Researcher: The binder covers a surface of a bacterial DUF493 domain-containing protein made of several strands, a loop and neighbouring helices.

The target sequence is: MDGHDPKDLLDFPCHYQFKAIGLADDSFRDGIVAAAGKITPVPEDAIKCSPSGKGTYQSVSLLLTLHNYQQLTDIYAAMRLVAGLKMLL

The starting minibinder, our first template, is: NSPYKEVTVREVIFDDETVEVNVPSGSPAYTQLIQSVRELKVGESLRLIFEVRDKKNRVKEVIVDITRQKDGRLRIDDTDPDFNVPGLQ

Modelled complex:
């Protein structure tokens, strides 16, 4: 039990939710989708966007099927490079 | 040695906007959140609303304000002197 790190808690394949918070414009959302799409297909029904309380930002959530931990790390690395990103989850 | 057994970030507040995130400590998402804190630029700040559960299953809220100061240091102010943000130096 002790000694588990995040990668030990996931059994692949799994459904994993990525959440990216950033500018509330279409270019940020599209950039996040394109970044994840480099690693795995992102079907339209995997994408959910929610505005922040006053609408300055949005939360872009991608619920994706991952087949191994490398995909998770690769998707996070790609998303981190998207312009307009404020926080990645 | 923490008095808390379960720690979750419920919300993140920045630029007067609130975003619900619900990120448990120890998850890969939490690792990404902490990285975003470490990447705060000078003058940027954010507030993390933690929900913490003690060993008797009592739940409380801890508010943590984090600001990147001009000298490059992070200023961390929280409402619970016994709480340390998991994963921060």
């Amino acid at each position: 039990m002790d000694g588990h790190d995040p990668k030990d808690l996931l059994d692949f394949p799994c459904h994993y939710q990525f959440k990216a918070i950033g500018l509330a414009d279409d270019s940020f959302r599209d950039g996040i989708v394109a970044a994840a799409g480099k690693i795995t297909p992102v079907p339209e029904d995997a994408i959910k966007c929610s505005p922040s309380g006053k609408g300055t930002y949005q939360s872009v959530s991608l619920l994706l099927t991952l087949h191994n931990y490398q995909q998770l790390t690769d998707i996070y690395a790609a998303m981190r490079l998207v312009a307009g990103l404020k926080m990645l989850l | 040695n923490s008095p808390y057994k379960e720690v979750t970030v419920r919300e993140v507040i920045f630029d007067d906007e609130t975003v619900e995130v619900n990120v448990p400590s120890g998850s890969p998402a939490y690792t990404q959140l902490i990285q975003s804190v470490r990447e705060l630029k000078v003058g940027e700040s954010l507030r993390l609303i933690f929900e913490v559960r003690d060993k008797k299953n009592r739940v409380k809220e801890v508010i943590v304000d984090i600001t990147r100061q001009k000298d490059g240091r992070l200023r961390i102010d929280d409402t619970d002197p016994d709480f340390n943000v998991p994963g921060l130096q």

Modeller: All the structures and binding effects we discuss are computed, not measured. Mutations are always in the binder, and a variant becomes the template only if it ranks higher.

Researcher: Would glutamine 32 to glutamate mature affinity?

Modeller: No, predicted affinity stays flat. This helix residue still touches target Tyr76, loses Leu89, and trades its hydrogen bond with Arg80 for a salt bridge, apparently an even exchange.

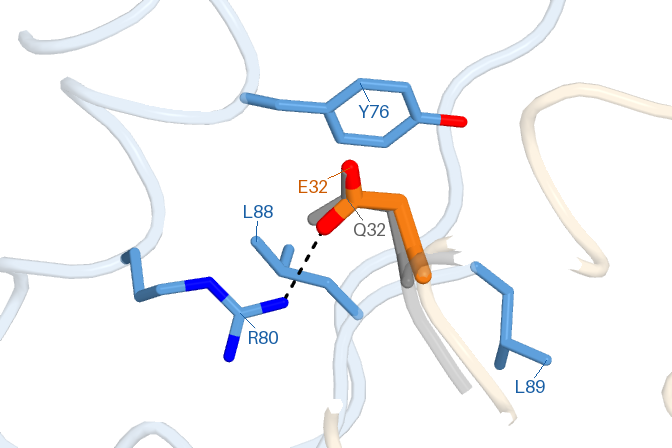
Glutamine 32 (gray) to glutamate (orange), with target Tyr76, Arg80 and Leu89 (blue). Throughout, dashed lines are the polar contacts of just the one model drawn; the text counts only contacts that most of the models share.

Researcher: Should valine 21 to glutamine, with proline 28 to phenylalanine, bind worse?

Modeller: Yes, worse in the prediction. In the binder's helix, Phe28 adds contact with target Tyr76, but its loop residue Gln21 lets go of target Leu89. Losing that hydrophobic contact may matter, though either mutation could be responsible.

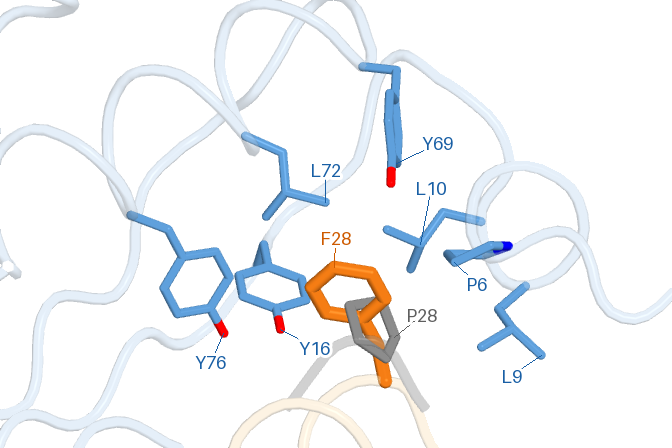
Proline 28 to phenylalanine, with target Pro6, Tyr16, Leu72 and Tyr76.

Researcher: Imagine only proline 28 to alanine. How would affinity compare?

Modeller: It is predicted to be comparable. Alanine keeps target Leu72 and gives up Pro6 and Tyr16, suggesting those two contacts contribute little.

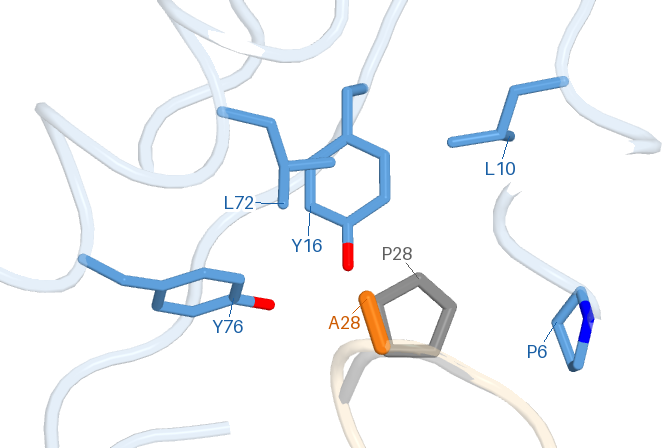
Proline 28 to alanine, with target Pro6, Tyr16 and Leu72.

Researcher: Does glutamine 32 to serine undermine the template?

Modeller: No, modelled binding keeps pace. Serine is shorter but still polar, retaining the contacts with target Tyr76, Arg80 and Leu89 and adding a hydrogen bond to the Leu88 backbone.

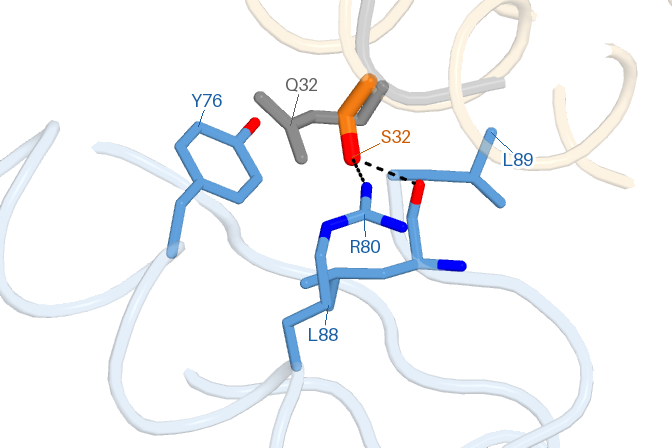
Glutamine 32 to serine, with target Tyr76, Arg80, Leu88 and Leu89.

Researcher: Would glutamine 35 to asparagine count as affinity-maturing?

Modeller: Yes, predicted affinity rises, and this becomes the template. The shorter helix side chain no longer rests against target Arg80, a loss that does not explain the gain.

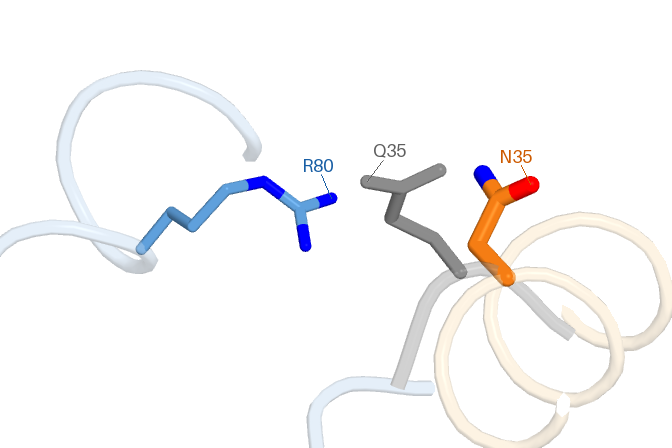
Glutamine 35 to asparagine, with target Arg80.

Researcher: Should we expect weaker binding from aspartate 15 to asparagine?

Modeller: Yes, it is predicted to be weaker. This loop residue loses its charge but still hydrogen-bonds to target Tyr57. Contacts elsewhere are both gained and lost, leaving the cause unclear.

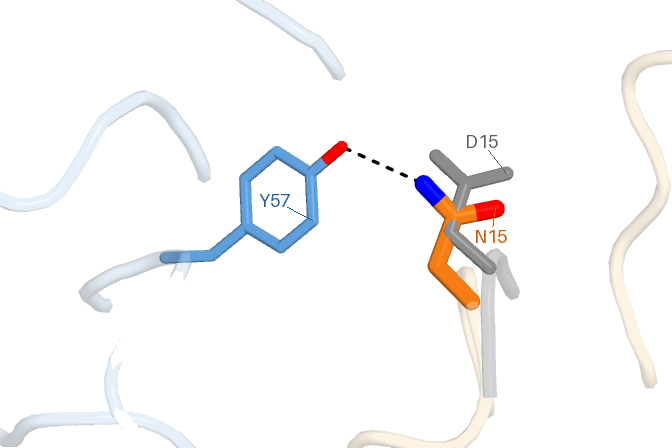
Aspartate 15 to asparagine, with target Tyr57.

Researcher: How would a variant with just phenylalanine 14 to histidine compare?

Modeller: Its computed affinity is far lower. From the binder's first strand, phenylalanine touches target Ile21, Tyr57, Lys86 and Met87. Histidine keeps only Tyr57, and is probably too small and polar for this largely hydrophobic patch.

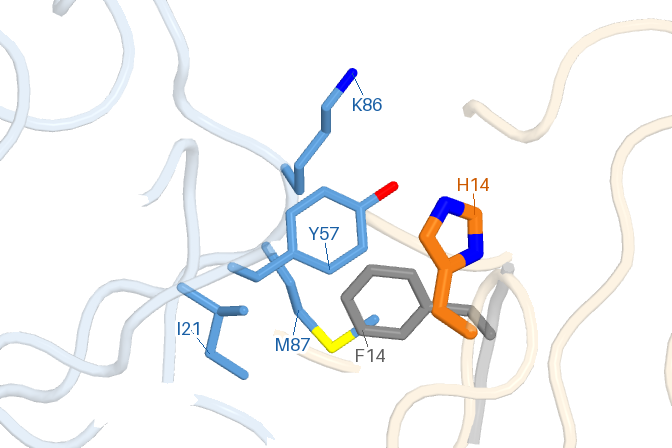
Phenylalanine 14 to histidine, with target Ile21, Tyr57, Lys86 and Met87.

Researcher: Does aspartate 15 to phenylalanine undercut the template?

Modeller: Yes, predicted binding suffers. The ring lies against target Tyr57 and Lys86 but forfeits the hydrogen bond. It may also crowd binder Phe14, which loses target Ile21 and Tyr57.

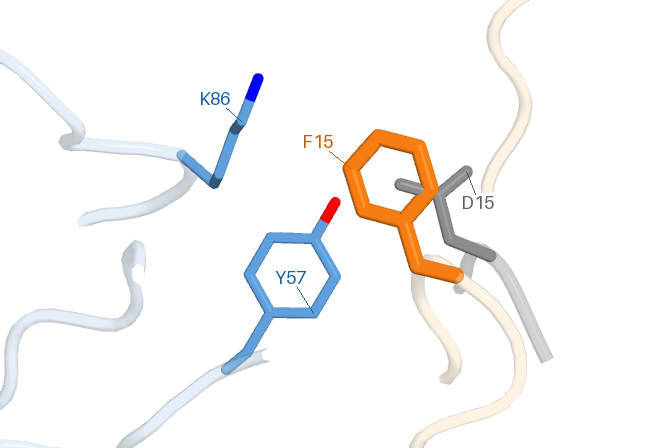
Aspartate 15 to phenylalanine, with target Tyr57 and Lys86.

Researcher: Would glutamate 17 to alanine, together with valine 19 to methionine, mature affinity?

Modeller: Yes, modelled affinity improves, and both second-strand mutations enter the template. Alanine gives up glutamate's hydrogen bonds to the target loop and touches Ile21, while methionine spans target Lys19, Ile21, Ser59 and Leu89. The pose shifts, bringing binder Asp15 to target Lys54 and binder Asp16 to target Ser52. Neither mutation can be credited alone.

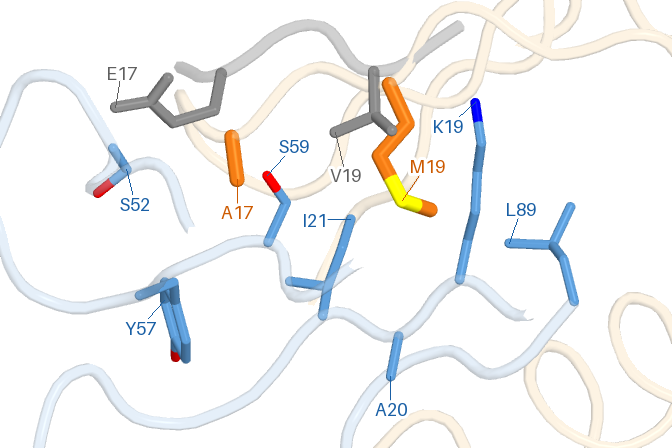
Glutamate 17 to alanine and valine 19 to methionine, the old binder overlaid on the new pose, with target Lys19, Ile21, Ser59 and Leu89.

Researcher: Should returning asparagine 35 to glutamine weaken binding?

Modeller: No, it is predicted to be about the same, so asparagine stays. Glutamine regains target Arg80, while binder Asp15 loses its salt bridge to target Lys54. Asparagine's earlier advantage seems to depend on context.

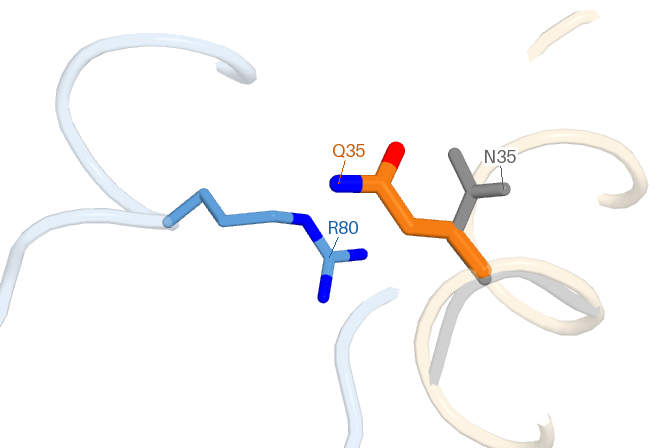
Asparagine 35 to glutamine, with target Arg80.

Researcher: Picture valine 12 to methionine with glutamate 39 to arginine. Where would affinity stand?

Modeller: Lower, by prediction. On the first strand, methionine adds target Met87, but binder Met19 and Leu33 lose target Leu89. The new arginine in the helix puts positive charge against target Arg80. Either disturbed packing or repulsion could be responsible.

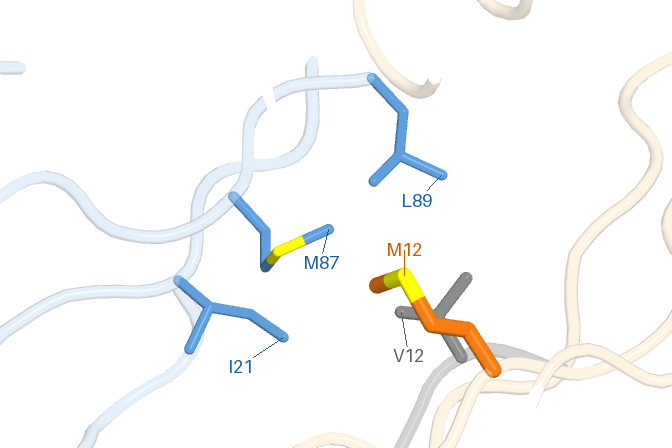
Valine 12 to methionine, with target Ile21, Met87 and Leu89.

Researcher: Does aspartate 15 to glycine undermine what the template does well?

Modeller: No, it improves predicted binding and is carried forward. The salt bridge to target Lys54 goes, but binder Asp16 gains hydrogen bonds to the backbone of target Gly55 and Thr56, and a backbone pairing with Gly53. Glycine's flexibility may let the two loops fit together.

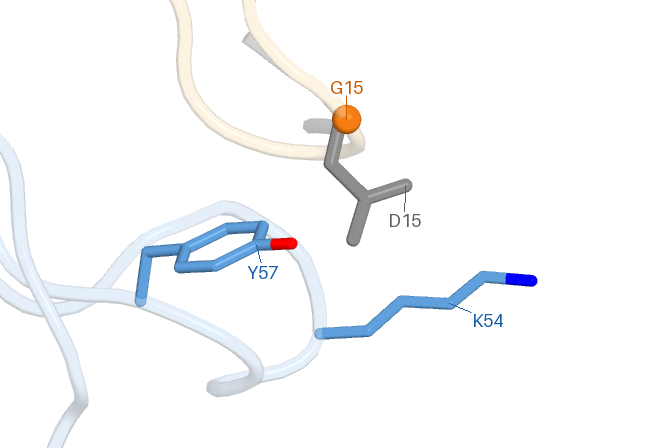
Aspartate 15 to glycine, with target Lys54 and Tyr57.

Researcher: Is methionine 19 to tryptophan an affinity-maturing mutation?

Modeller: No, computed affinity erodes sharply. Tryptophan reaches target Tyr57 and Ser59, but binder Phe14 and Ala17 both lose target Ile21. The rigid ring seems to occupy that residue at their expense.

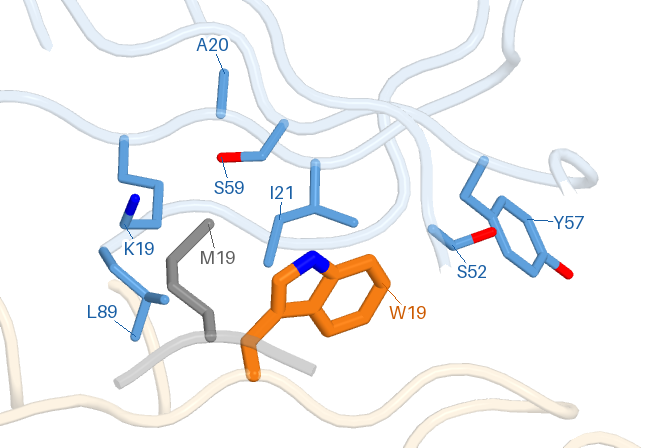
Methionine 19 to tryptophan, with target Ile21, Tyr57 and Ser59.

Researcher: Should the asparagine 35 to aspartate variant bind worse?

Modeller: No, about the same is expected. Both residues only graze target Arg80, so the added negative charge probably has little to work with.

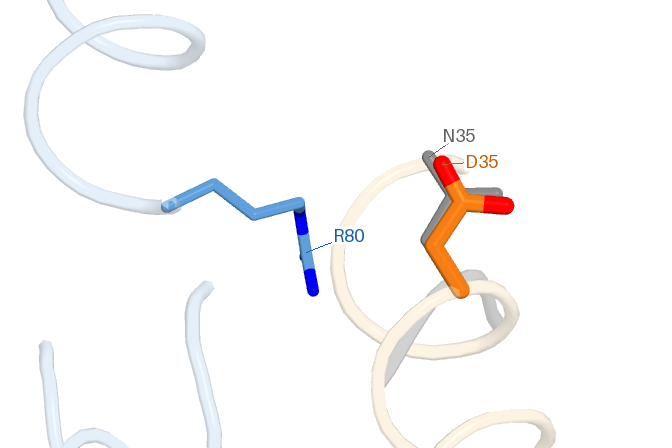
Asparagine 35 to aspartate, with target Arg80.

Researcher: Suppose we combine glutamate 20 to proline and alanine 29 to tyrosine. How does affinity compare?

Modeller: It is predicted to be far lower. Proline, which lacks an amide hydrogen, loses the second strand's backbone hydrogen bond to target Lys19. Tyrosine reaches from the helix to target Tyr16 and Gln17, while binder Phe14 and Ala17 lose target Ile21. The two mutations' effects cannot be separated.

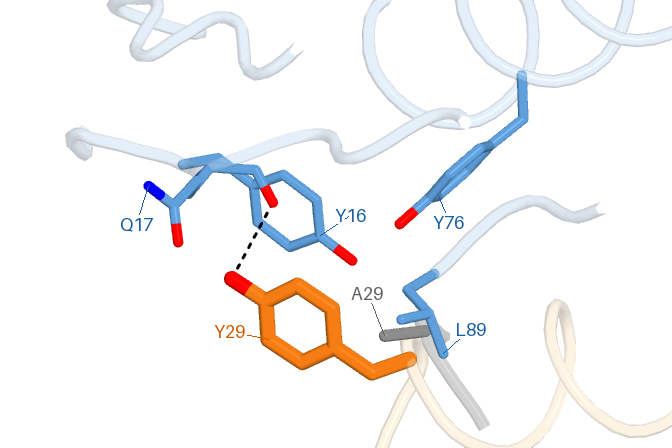
Alanine 29 to tyrosine, with target Tyr16, Gln17 and Leu89.

Researcher: Does alanine 29 to phenylalanine alone set the template back?

Modeller: Yes, severely in the prediction. Alanine sits against target Leu89, whereas the ring contacts Leu10 and Tyr16 instead, and binder Asp16 loses its hold on target Thr56. Bulk here may disturb the fit further along the interface.

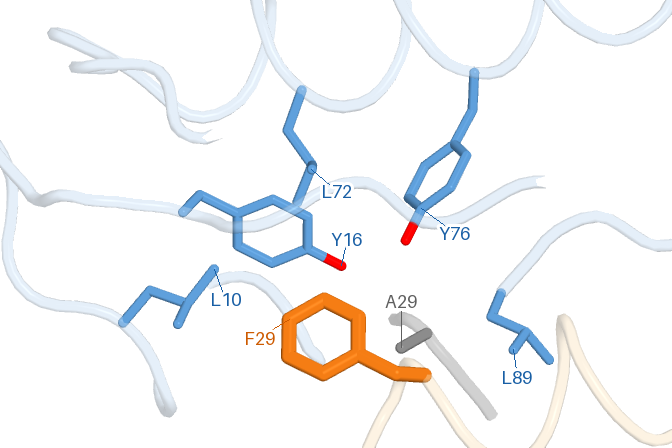
Alanine 29 to phenylalanine, with target Leu10, Tyr16 and Leu89.

Researcher: Would leucine 33 to valine mature affinity?

Modeller: No, modelled affinity falls. This helix position gains target Met87 but loses Leu89 and a backbone hydrogen bond with Leu88. Binder Phe14 also loses target Ile21 and Met87, so the shorter, beta-branched valine may seat the binder differently.

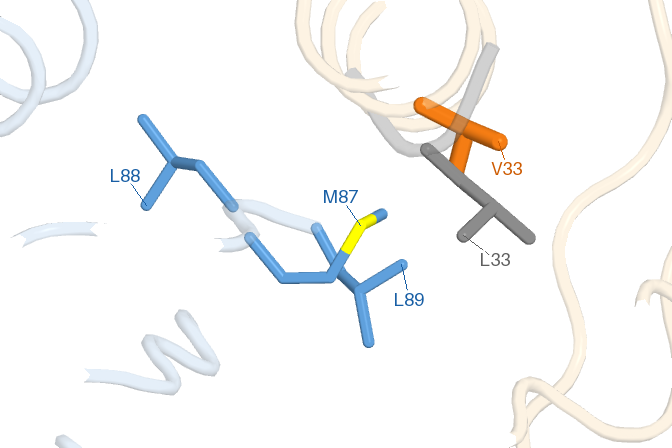
Leucine 33 to valine, with target Met87, Leu88 and Leu89.

Researcher: Should glutamine 32 to leucine bind worse than the template?

Modeller: Yes, predicted binding is far worse. Leucine touches target Tyr76, Leu88 and Leu89, but both it and binder Ser36 lose their hydrogen bonds to target Arg80. Glutamate and serine kept a polar link to that arginine, which probably explains why they are tolerated.

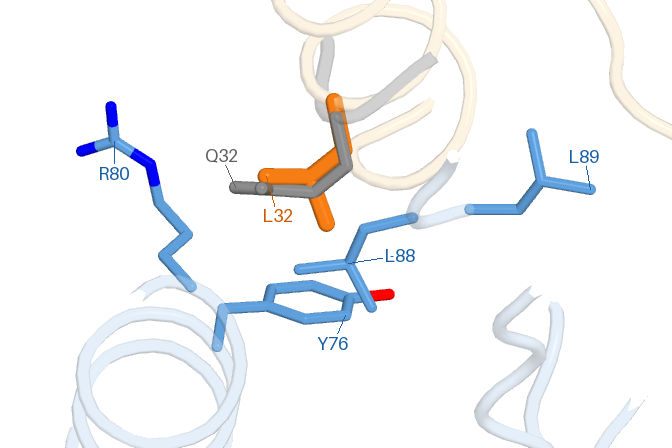
Glutamine 32 to leucine, with target Tyr76, Arg80, Leu88 and Leu89.

Researcher: With only glutamate 39 to aspartate, how would affinity compare?

Modeller: Computed affinity is roughly unchanged. The shorter acid still forms the salt bridge with target Arg80.

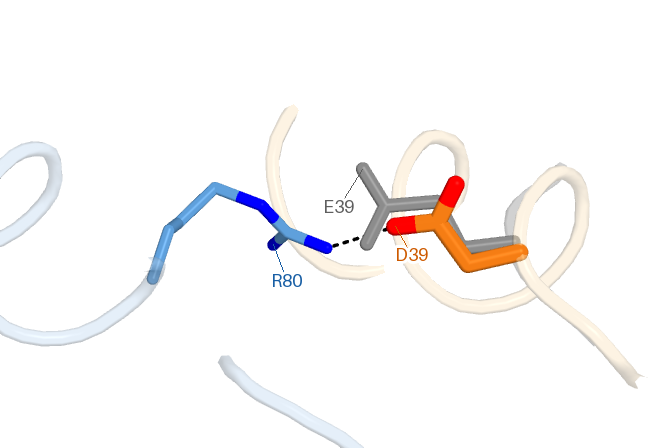
Glutamate 39 to aspartate, with target Arg80.

Researcher: Which design ranks best overall?

Modeller: The one carrying Gly15, Ala17, Met19 and Asn35. It is predicted to bind far better than the start, with a confidently modelled interface.

Its sequence is: NSPYKEVTVREVIFGDATMEVNVPSGSPAYTQLINSVRELKVGESLRLIFEVRDKKNRVKEVIVDITRQKDGRLRIDDTDPDFNVPGLQ

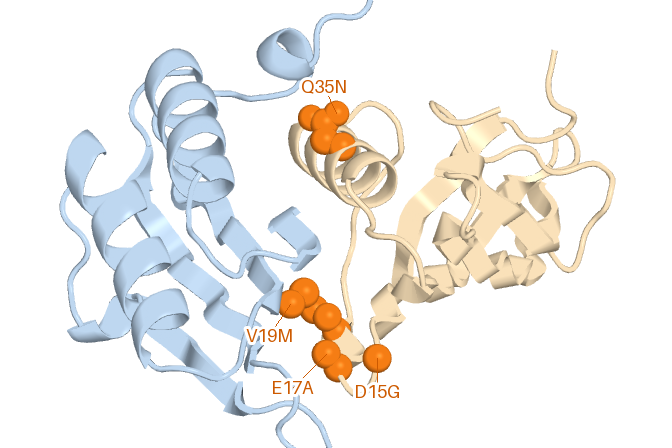
The final complex, with the target pale blue, the binder pale orange and the mutated side chains as orange spheres.

Researcher: What does this target want from a binder?

Modeller: The predictions favor a closely fitted hydrophobic core. Binder Phe14, Ala17 and Met19 share target Ile21, with the phenylalanine also covering target Tyr57 and Met87. Binder Val21, a small Ala29 and Leu33 gather around target Leu89.

Around that core, they favor polar contacts. Glycine at binder position 15 appears to help its neighbour Asp16 hydrogen-bond to the target loop from Ser52 to Thr56. Target Arg80 is best met by a polar side chain at binder position 32 and probably an acid at 39. Binder position 28 tolerates alanine, and 35 accepts several polar residues.

They argue against large rings at binder positions 15, 19 and 29, histidine at 14, leucine at 32 and valine at 33. A bigger side chain can make new contacts and still lower predicted affinity when existing ones are lost.